Scientist: The target is a cytidine deaminase family protein from Ruminococcus: MDKEWEKLYVEACRLQGEKKLSKYMKVGSVAAAILTTNGNIYSGVSLANSCAVGLCAERNAIGTMLTNGETEISRIIAVKDNGRIINPCGVCQECMCQLGAYSKNIKIMMSNHEVRTLSELINEWWGNQSDE

The starting nanobody, numbered sequentially along its chain, is: QVQLVEYGGGSVQAGGYLRLSCVASGSTDRFILAGWYRQAPGKERELVASINIVGGTEYADSVKGRFTISRDNAKNTVYLQMNSLKPEDTAVYYCAAQFSVEDDTPYWGQGTQVTVSS

A model of the two together, with the target as the first chain:
């Protein structure tokens, strides 16, 4: 029924595939896809690195979205091997929170195949101050 | 409303081949994930092969190199080509499929018997 989640899932699955680039770096163990509020899709793959240099697939996809001049995520999904959906880590959740006031409404496909909003994952985010 | 129907089961001698098909009706979406499971008498149901929406596949070690899963999106059908069949492959084969990312509850077929005689 929901064609937008299918599109995002297909895009993430298409990009997912672990590749060893060097003894220091694996790419693509996770892939993520974002649907923006304007209806555009951006995606990214993970970098798994030595010395804490790594980049989550979600943050890579966010960087691509931002580079293209868009700042508002409607939906996000991340997958690992065999199309298994994973939850965003705390760093990725924090990154999404910092995008702005709209981030509370971001819809996230969870590993149990239920949709949650970012506000449901982070109830008392440190940036939730009445500073408008 | 979604119904999965398996075809192609039967009896064959060891070393033979069979091709199973699973036809879905009542769904307008593609298979998100489809697979074949089997259950021999007195055994637990086990995954044989699966295929995801982008064509990625997974196989049980016992069937690698002998079985091939494939899909035809236009016919809403998933296939299992079974070559070099062994008596140990004797089981009821079940098709399972998911059609929604937001609901991972699988639909199951009724099963088709595969019997491999030595």
């Amino acid at each position: 029924m929901d064609k937008e989640w299918e599109k995002l899932y297909v895009e993430a699955c298409r990009l997912q595939g672990e590749k060893k680039l060097s003894k220091y770096m694996k790419v693509g163990s996770v892939a993520a896809a974002i649907l923006t509020t304007n209806g555009n899709i951006y995606s990214g793959v993970s970098l798994a690195n030595s010395c804490a240099v790594g980049l989550c697939a979600e943050r890579n996809a966010i960087g691509t979205m931002l580079t293209n001049g868009e700042t508002e995520i409607s939906r996000i999904i991340a997958v690992k091997d065999n199309g298994r959906i994973i939850n965003p880590c705390g760093v990725c959740q924090e990154c999404m929170c910092q995008l702005g006031a709209y981030s509370k409404n971001i819809k996230i496909m969870m590993s149990n195949h239920e949709v949650r909003t970012l506000s449901e994952l982070i109830n008392e985010w440190w940036g939730n101050q009445s500073d408008e | 409303q979604v119904q999965l129907v398996e075809y192609g089961g039967g009896s064959v001698q060891a070393g033979g081949y069979l091709r199973l098909s699973c036809v879905a009706s009542g769904s307008t979406d593609r298979f998100i994930l489809a697979g074949w499971y089997r259950q021999a008498p007195g055994k637990e149901r086990e995954l044989v092969a699966s295929i995801n929406i982008v064509g990625g596949t997974e196989y049980a070690d016992s069937v690698k190199g002998r079985f091939t899963i494939s899909r035809d999106n236009a016919k809403n059908t998933v296939y299992l080509q079974m070559n070099s069949l062994k008596p140990e492959d004797t089981a009821v084969y079940y098709c399972a499929a998911q059609f929604s990312v937001e609901d991972d509850t699988p639909y199951w077929g009724q099963g088709t018997q595969v019997t491999v005689s030595s």

Colleague: All structures and outcomes here are a model's predictions, plausible but unconfirmed by measurement.

Scientist: In the binder's CDR1, D29 touches target M1, forms a salt bridge with K3 and lies near the like-charged E6. What does D29->G do?

Colleague: Predicted binding is essentially unchanged, so the starting design remains the incumbent. Glycine makes no lasting contact, and losing the repulsion may offset losing the attraction.

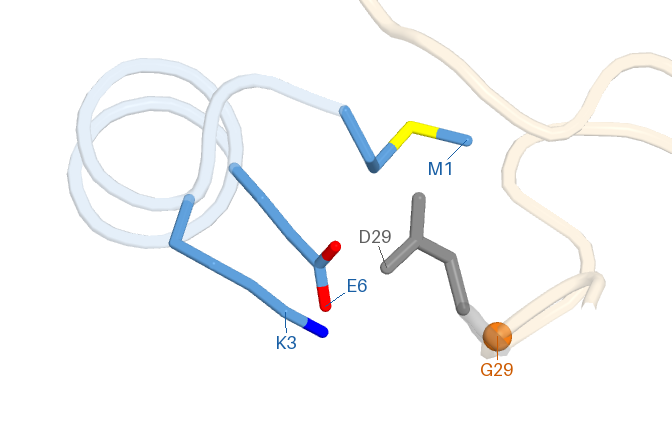
Binder change D29->G beside target M1, K3 and E6, with the old side chain gray, the new one orange and target residues blue. The close-ups each come from a single predicted structure, whose polar contacts are dashed; the text follows the consensus of the predictions, so the two can differ.

Scientist: What about I53->K with V101->I? I53 in CDR2 rests on target E6, Y9 and V10. V101 in CDR3 meets target W5, Y9 and M109, with a backbone hydrogen bond to H113.

Colleague: The design ranks worse and is dropped. It has no reliable placement on the target. Lysine may suit that largely nonpolar helical patch poorly, but the two changes aren't separated.

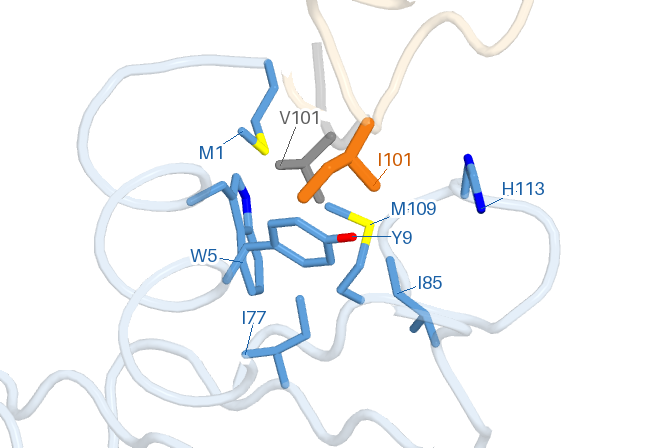
Binder change V101->I among target W5, Y9, M109 and H113.

Scientist: Suppose D29->Y replaces the aspartate by target M1, K3 and E6, while N52->D alters a CDR2 residue that grazes target N82 and G83?

Colleague: Predicted binding is reduced, and neither is kept. The pose is uncertain, so I can't tell whether the bulky ring or the new charge is responsible.

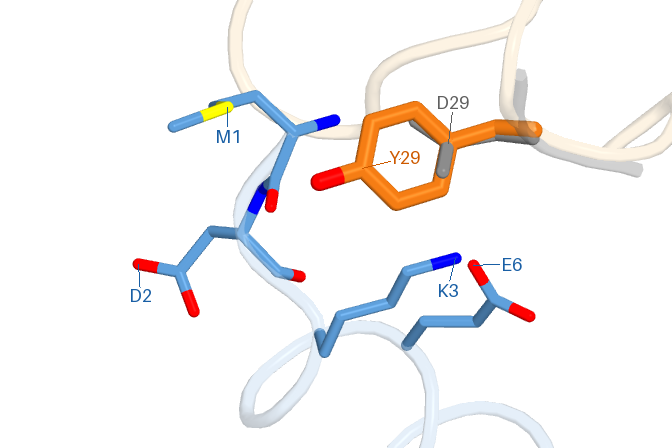
Binder change D29->Y, overlaid on the incumbent's pose, near target M1, D2, K3 and E6.

Scientist: Binder V54 sits against target V10 and C13. How does V54->L fare?

Colleague: It ranks worse, so valine stays. No clear binding mode emerges, but this spot on the helix may prefer a shorter side chain.

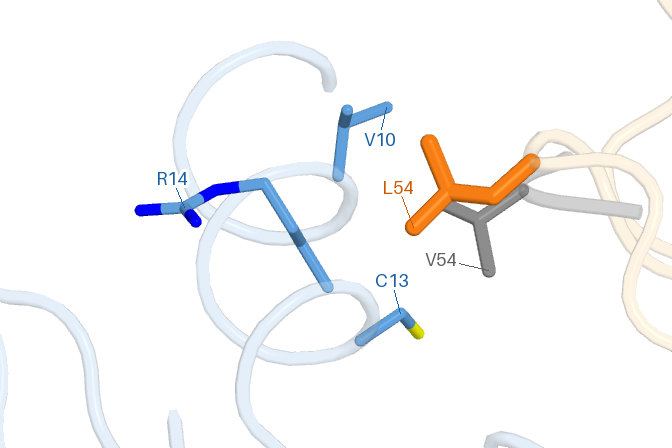
Binder change V54->L beside target V10, C13 and R14.

Scientist: And I32->L with V101->I? I32 in CDR1 contacts target E6 and Y9, while V101 lies against target W5, Y9 and M109.

Colleague: This ranks far better and becomes the incumbent. L32 contacts target M1 and Y9. I101 keeps valine's contacts and adds target M1 and I85, perhaps filling the hydrophobic patch more fully, though neither change can take sole credit. Elsewhere, binder S50 and N52 gain hydrogen bonds to target N82 while binder E58 loses its own, and binder I53 leaves target E6.

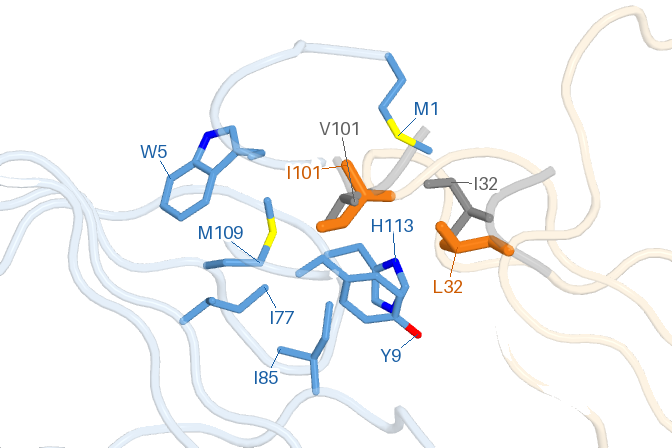
Binder changes V101->I and I32->L with target M1, W5, Y9, I85 and M109.

Scientist: With binder L32 now against target M1 and Y9, what follows from L32->Y?

Colleague: The modelled interaction gets much weaker, and leucine is retained. The variant can't be placed with confidence; a large ring with a hydroxyl may not fit there.

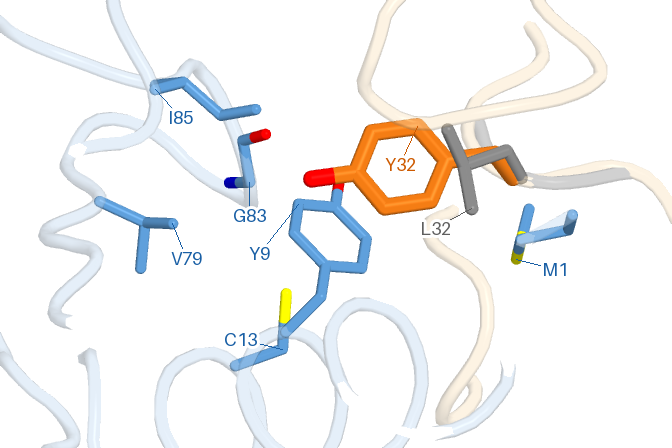
Binder change L32->Y, overlaid on the incumbent's pose, near target M1, Y9, C13 and I85.

Scientist: How about L32->I at that same site, plus S100->D, where the CDR3 serine only brushes target M1 and H113?

Colleague: That ranks far worse, leaving the incumbent in place. There is no dependable pose. Another acid in an already acidic loop could be unfavorable, but the return to isoleucine may also matter.

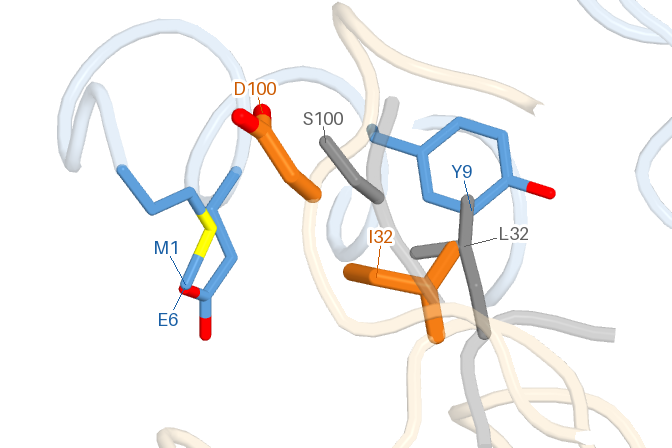
Binder changes L32->I and S100->D with target M1, E6 and Y9.

Scientist: F99 in CDR3 makes only glancing contact with target M1. What happens with F99->R?

Colleague: It is expected to reduce affinity sharply and isn't kept. The pose is unresolved, and the old contact doesn't explain the loss. Phenylalanine might support the loop's shape.

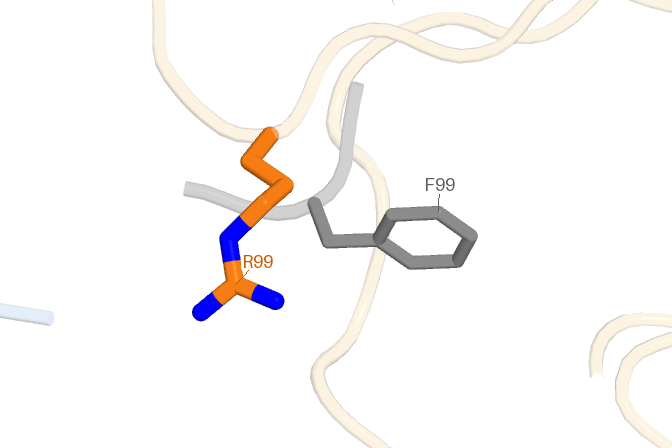
Binder change F99->R, with no target residue close enough to draw.

Scientist: Binder N52 hydrogen-bonds to the side chain and backbone of target N82, which binder E58 also touches. What do N52->Q and E58->S do together?

Colleague: Predicted binding is greatly reduced, so both are discarded. The model settles on no convincing arrangement. Glutamine's extra length could misalign those hydrogen bonds, although serine may contribute too.

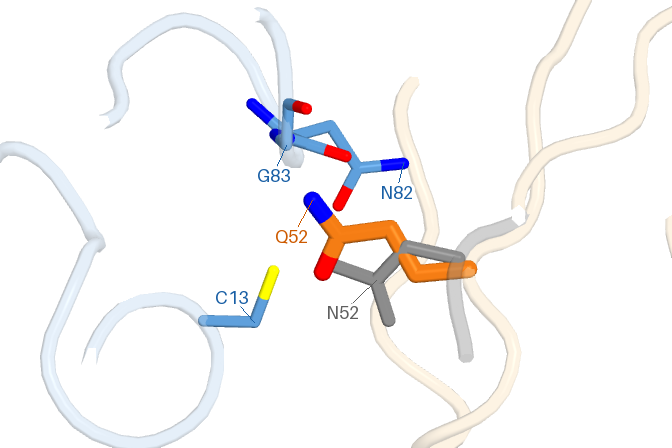
Binder change N52->Q, overlaid on the incumbent's pose, near target C13, N82 and G83.

Scientist: Take L33->H with G56->L. Binder L33 skims target N82 and R84, and binder G56 makes a backbone hydrogen bond to that asparagine.

Colleague: The incumbent holds, as this design ranks far worse. Its placement is unclear. Leucine may distort a turn that needs glycine, or histidine may be too polar for its position.

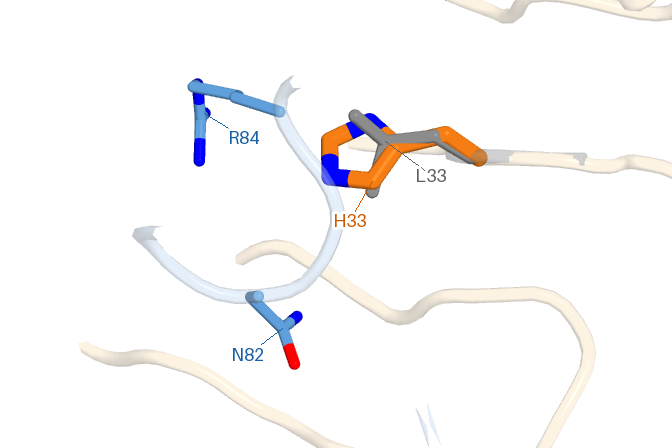
Binder change L33->H, overlaid on the incumbent's pose, beside target N82 and R84.

Scientist: What if L32->I comes with E102->Y? L32 touches target M1 and Y9. E102 in CDR3 hydrogen-bonds to the backbone of target D2, close to its negative charge.

Colleague: Predicted binding is improved, making this the incumbent. I32 keeps contact with target Y9, while Y102 spreads over target M1, D2, W5 and M109. Trading charge repulsion for aromatic packing plausibly helps, though the tyrosine isn't tested alone.

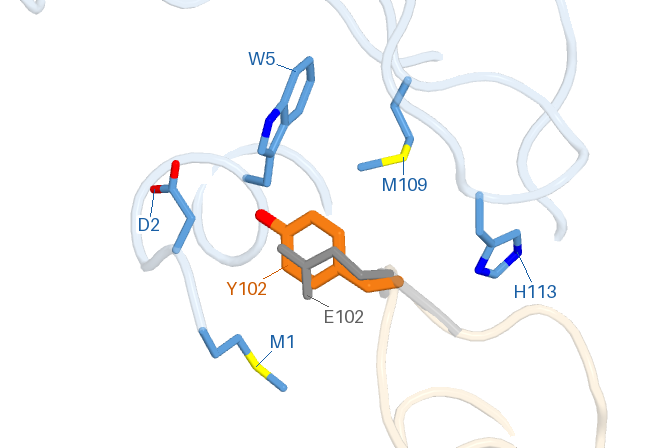
Binder change E102->Y among target M1, D2, W5, M109 and H113.

Scientist: Binder S50 hydrogen-bonds to target N82, and binder D104 leans on target N112 and H113. How do S50->N and D104->T compare?

Colleague: They rank far worse together and are set aside. Without a trustworthy pose, I can only suggest that asparagine crowds the hydrogen bonds or that branched threonine fits the target loop poorly.

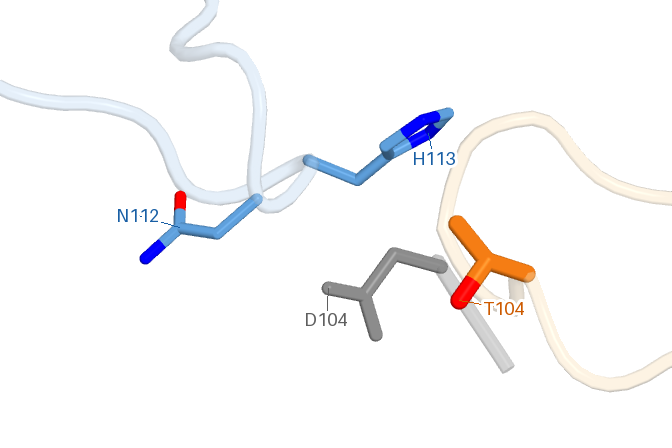
Binder change D104->T beside target N112 and H113.

Scientist: And V54->M with T57->L? The valine contacts target V10 and C13, while the threonine hardly reaches target N82.

Colleague: The modelled interaction gets far weaker, so neither carries forward. M54 keeps those contacts and adds target R14, and L57 stays marginal. The contacts don't explain the drop, though it fits the earlier hint that binder position 54 prefers something compact.

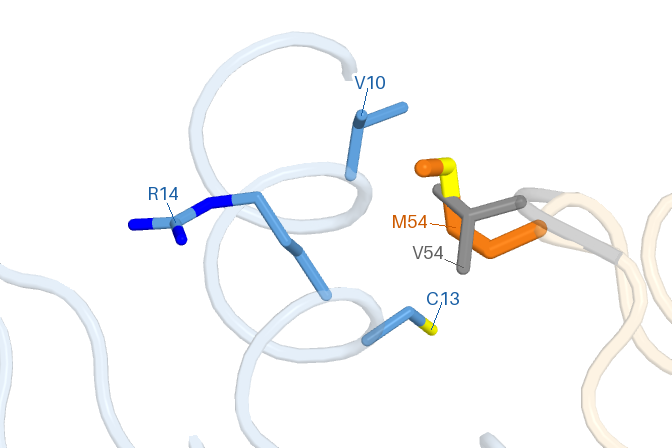
Binder change V54->M against target V10, C13 and R14.

Scientist: What about pairing S50->N with F99->G? The serine bonds to target N82, and the phenylalanine now has no persistent target contact.

Colleague: The pair is expected to reduce affinity greatly, and the incumbent stands. No firm pose emerges. Both designs with S50->N fare badly, which casts suspicion on it, but glycine could also loosen CDR3.

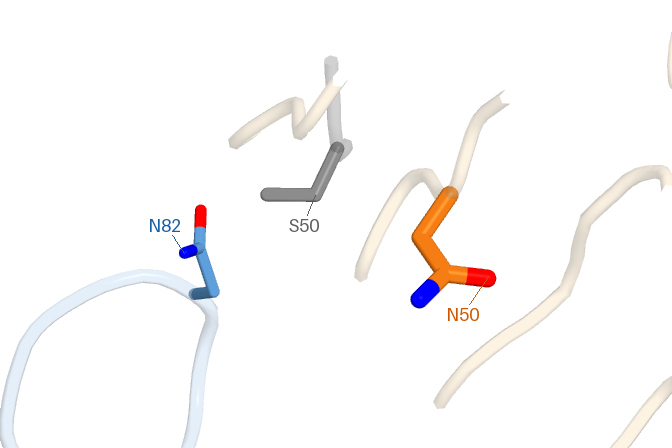
Binder change S50->N next to target N82.

Scientist: Binder G56 still has its backbone hydrogen bond to target N82. What does G56->R do alone?

Colleague: It ranks far worse, so glycine stays. The binding geometry is uncertain, but as with leucine here, a large side chain may crowd the site or strain the turn.

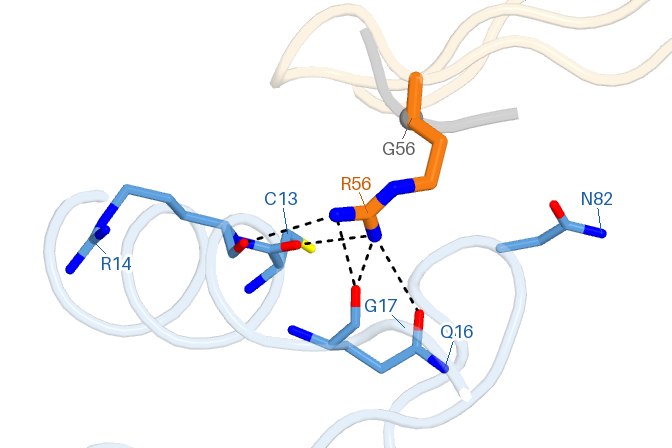
Binder change G56->R near target C13, R14, Q16, G17 and N82.

Scientist: Binder E58 now touches target N82 and forms a salt bridge with R84, near the like-charged D81. How does E58->L rank?

Colleague: Better, and it becomes the incumbent. L58 lies against target D81 and N82. Relief from repulsion, together with that packing, seems to outweigh the lost salt bridge.

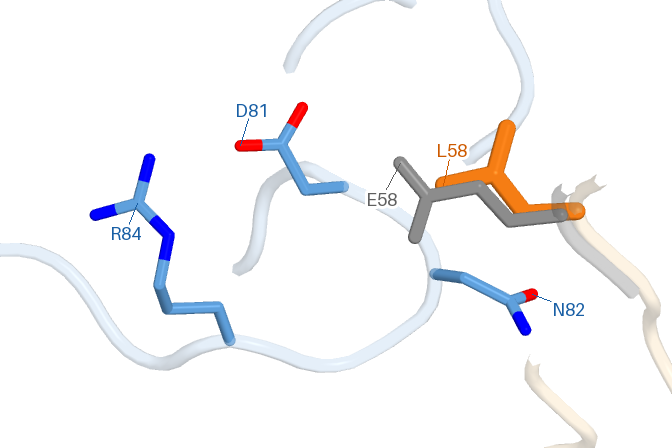
Binder change E58->L beside target D81, N82 and R84.

Scientist: P106 in CDR3 has no stable contact with the target. What comes of P106->E?

Colleague: The modelled interaction gets stronger, and the change is kept. E106 forms a salt bridge with target R84, which also gains packing from binder L33 and a hydrogen bond from framework Y37. Binder S100 adds a backbone hydrogen bond to target H113. An acid here probably pairs with the arginine while avoiding target D81.

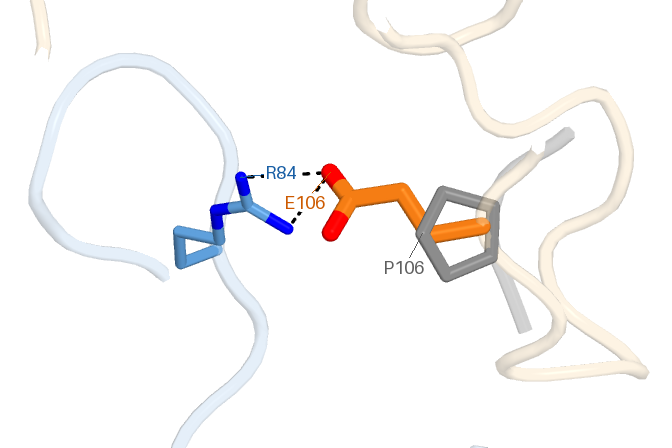
Binder change P106->E with target R84.

Scientist: And I51->Q with D104->Q? Binder I51 just grazes target N82, while binder D104 rests on target N112 and H113.

Colleague: Predicted binding is about the same, so the incumbent remains. Both glutamines keep their predecessors' contacts, which may explain the tolerance, though binder I101 loses a contact with target E6.

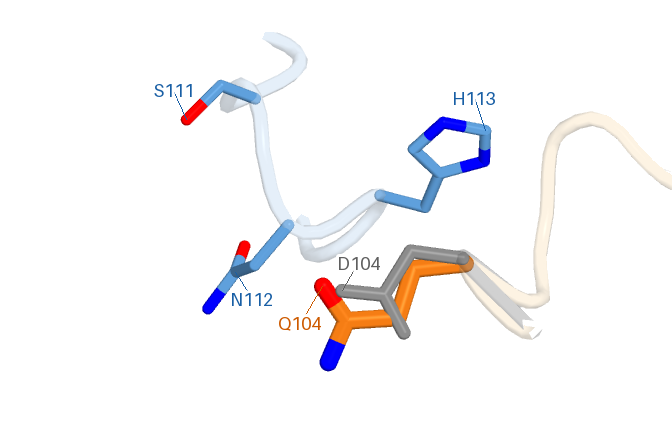
Binder change D104->Q beside target S111, N112 and H113.

Scientist: Which design is best overall?

Colleague: The one carrying E58->L, V101->I, E102->Y and P106->E, with position 32 back at isoleucine. It ranks far better than the start and has a confidently predicted interface: QVQLVEYGGGSVQAGGYLRLSCVASGSTDRFILAGWYRQAPGKERELVASINIVGGTLYADSVKGRFTISRDNAKNTVYLQMNSLKPEDTAVYYCAAQFSIYDDTEYWGQGTQVTVSS

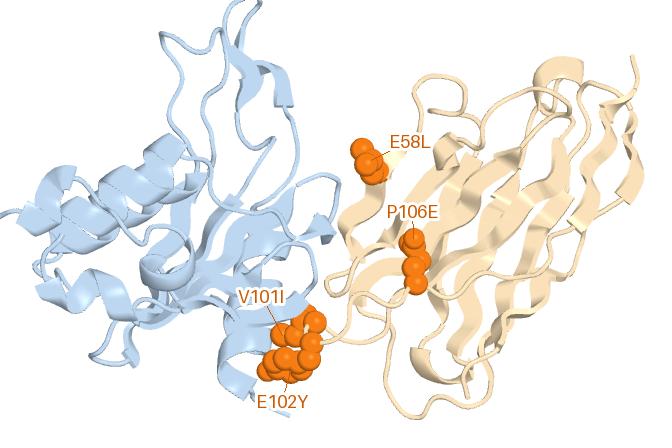
The whole final complex, with the target pale blue, the binder pale orange and side chains that differ from the start as orange spheres.

Scientist: So what does this target want from a binder?

Colleague: The predictions favor hydrophobic cover for the target's N-terminal helix and its surroundings. Binder I101 sits on target W5 and Y9, and aromatic Y102 on target M1, W5 and M109. The binder's aliphatic I32, I53 and compact V54 cover target Y9, V10 and C13, while binder R30 pairs with target E6.

They also favor close polar contacts. Target N82 takes hydrogen bonds from the binder's small S50, N52 and G56. Beside target D81, neutral leucine at binder position 58 is preferred to glutamate, and an acid at binder position 106 meets target R84. The CDR3 backbone bonds to target H113.

The predictions argue against tyrosine at binder position 32, longer side chains at 54, bulk at 56 and arginine at 99. Lysine at 53, aspartate at 100 and replacements of S50 or N52 also look unfavorable, though that evidence comes only from paired changes.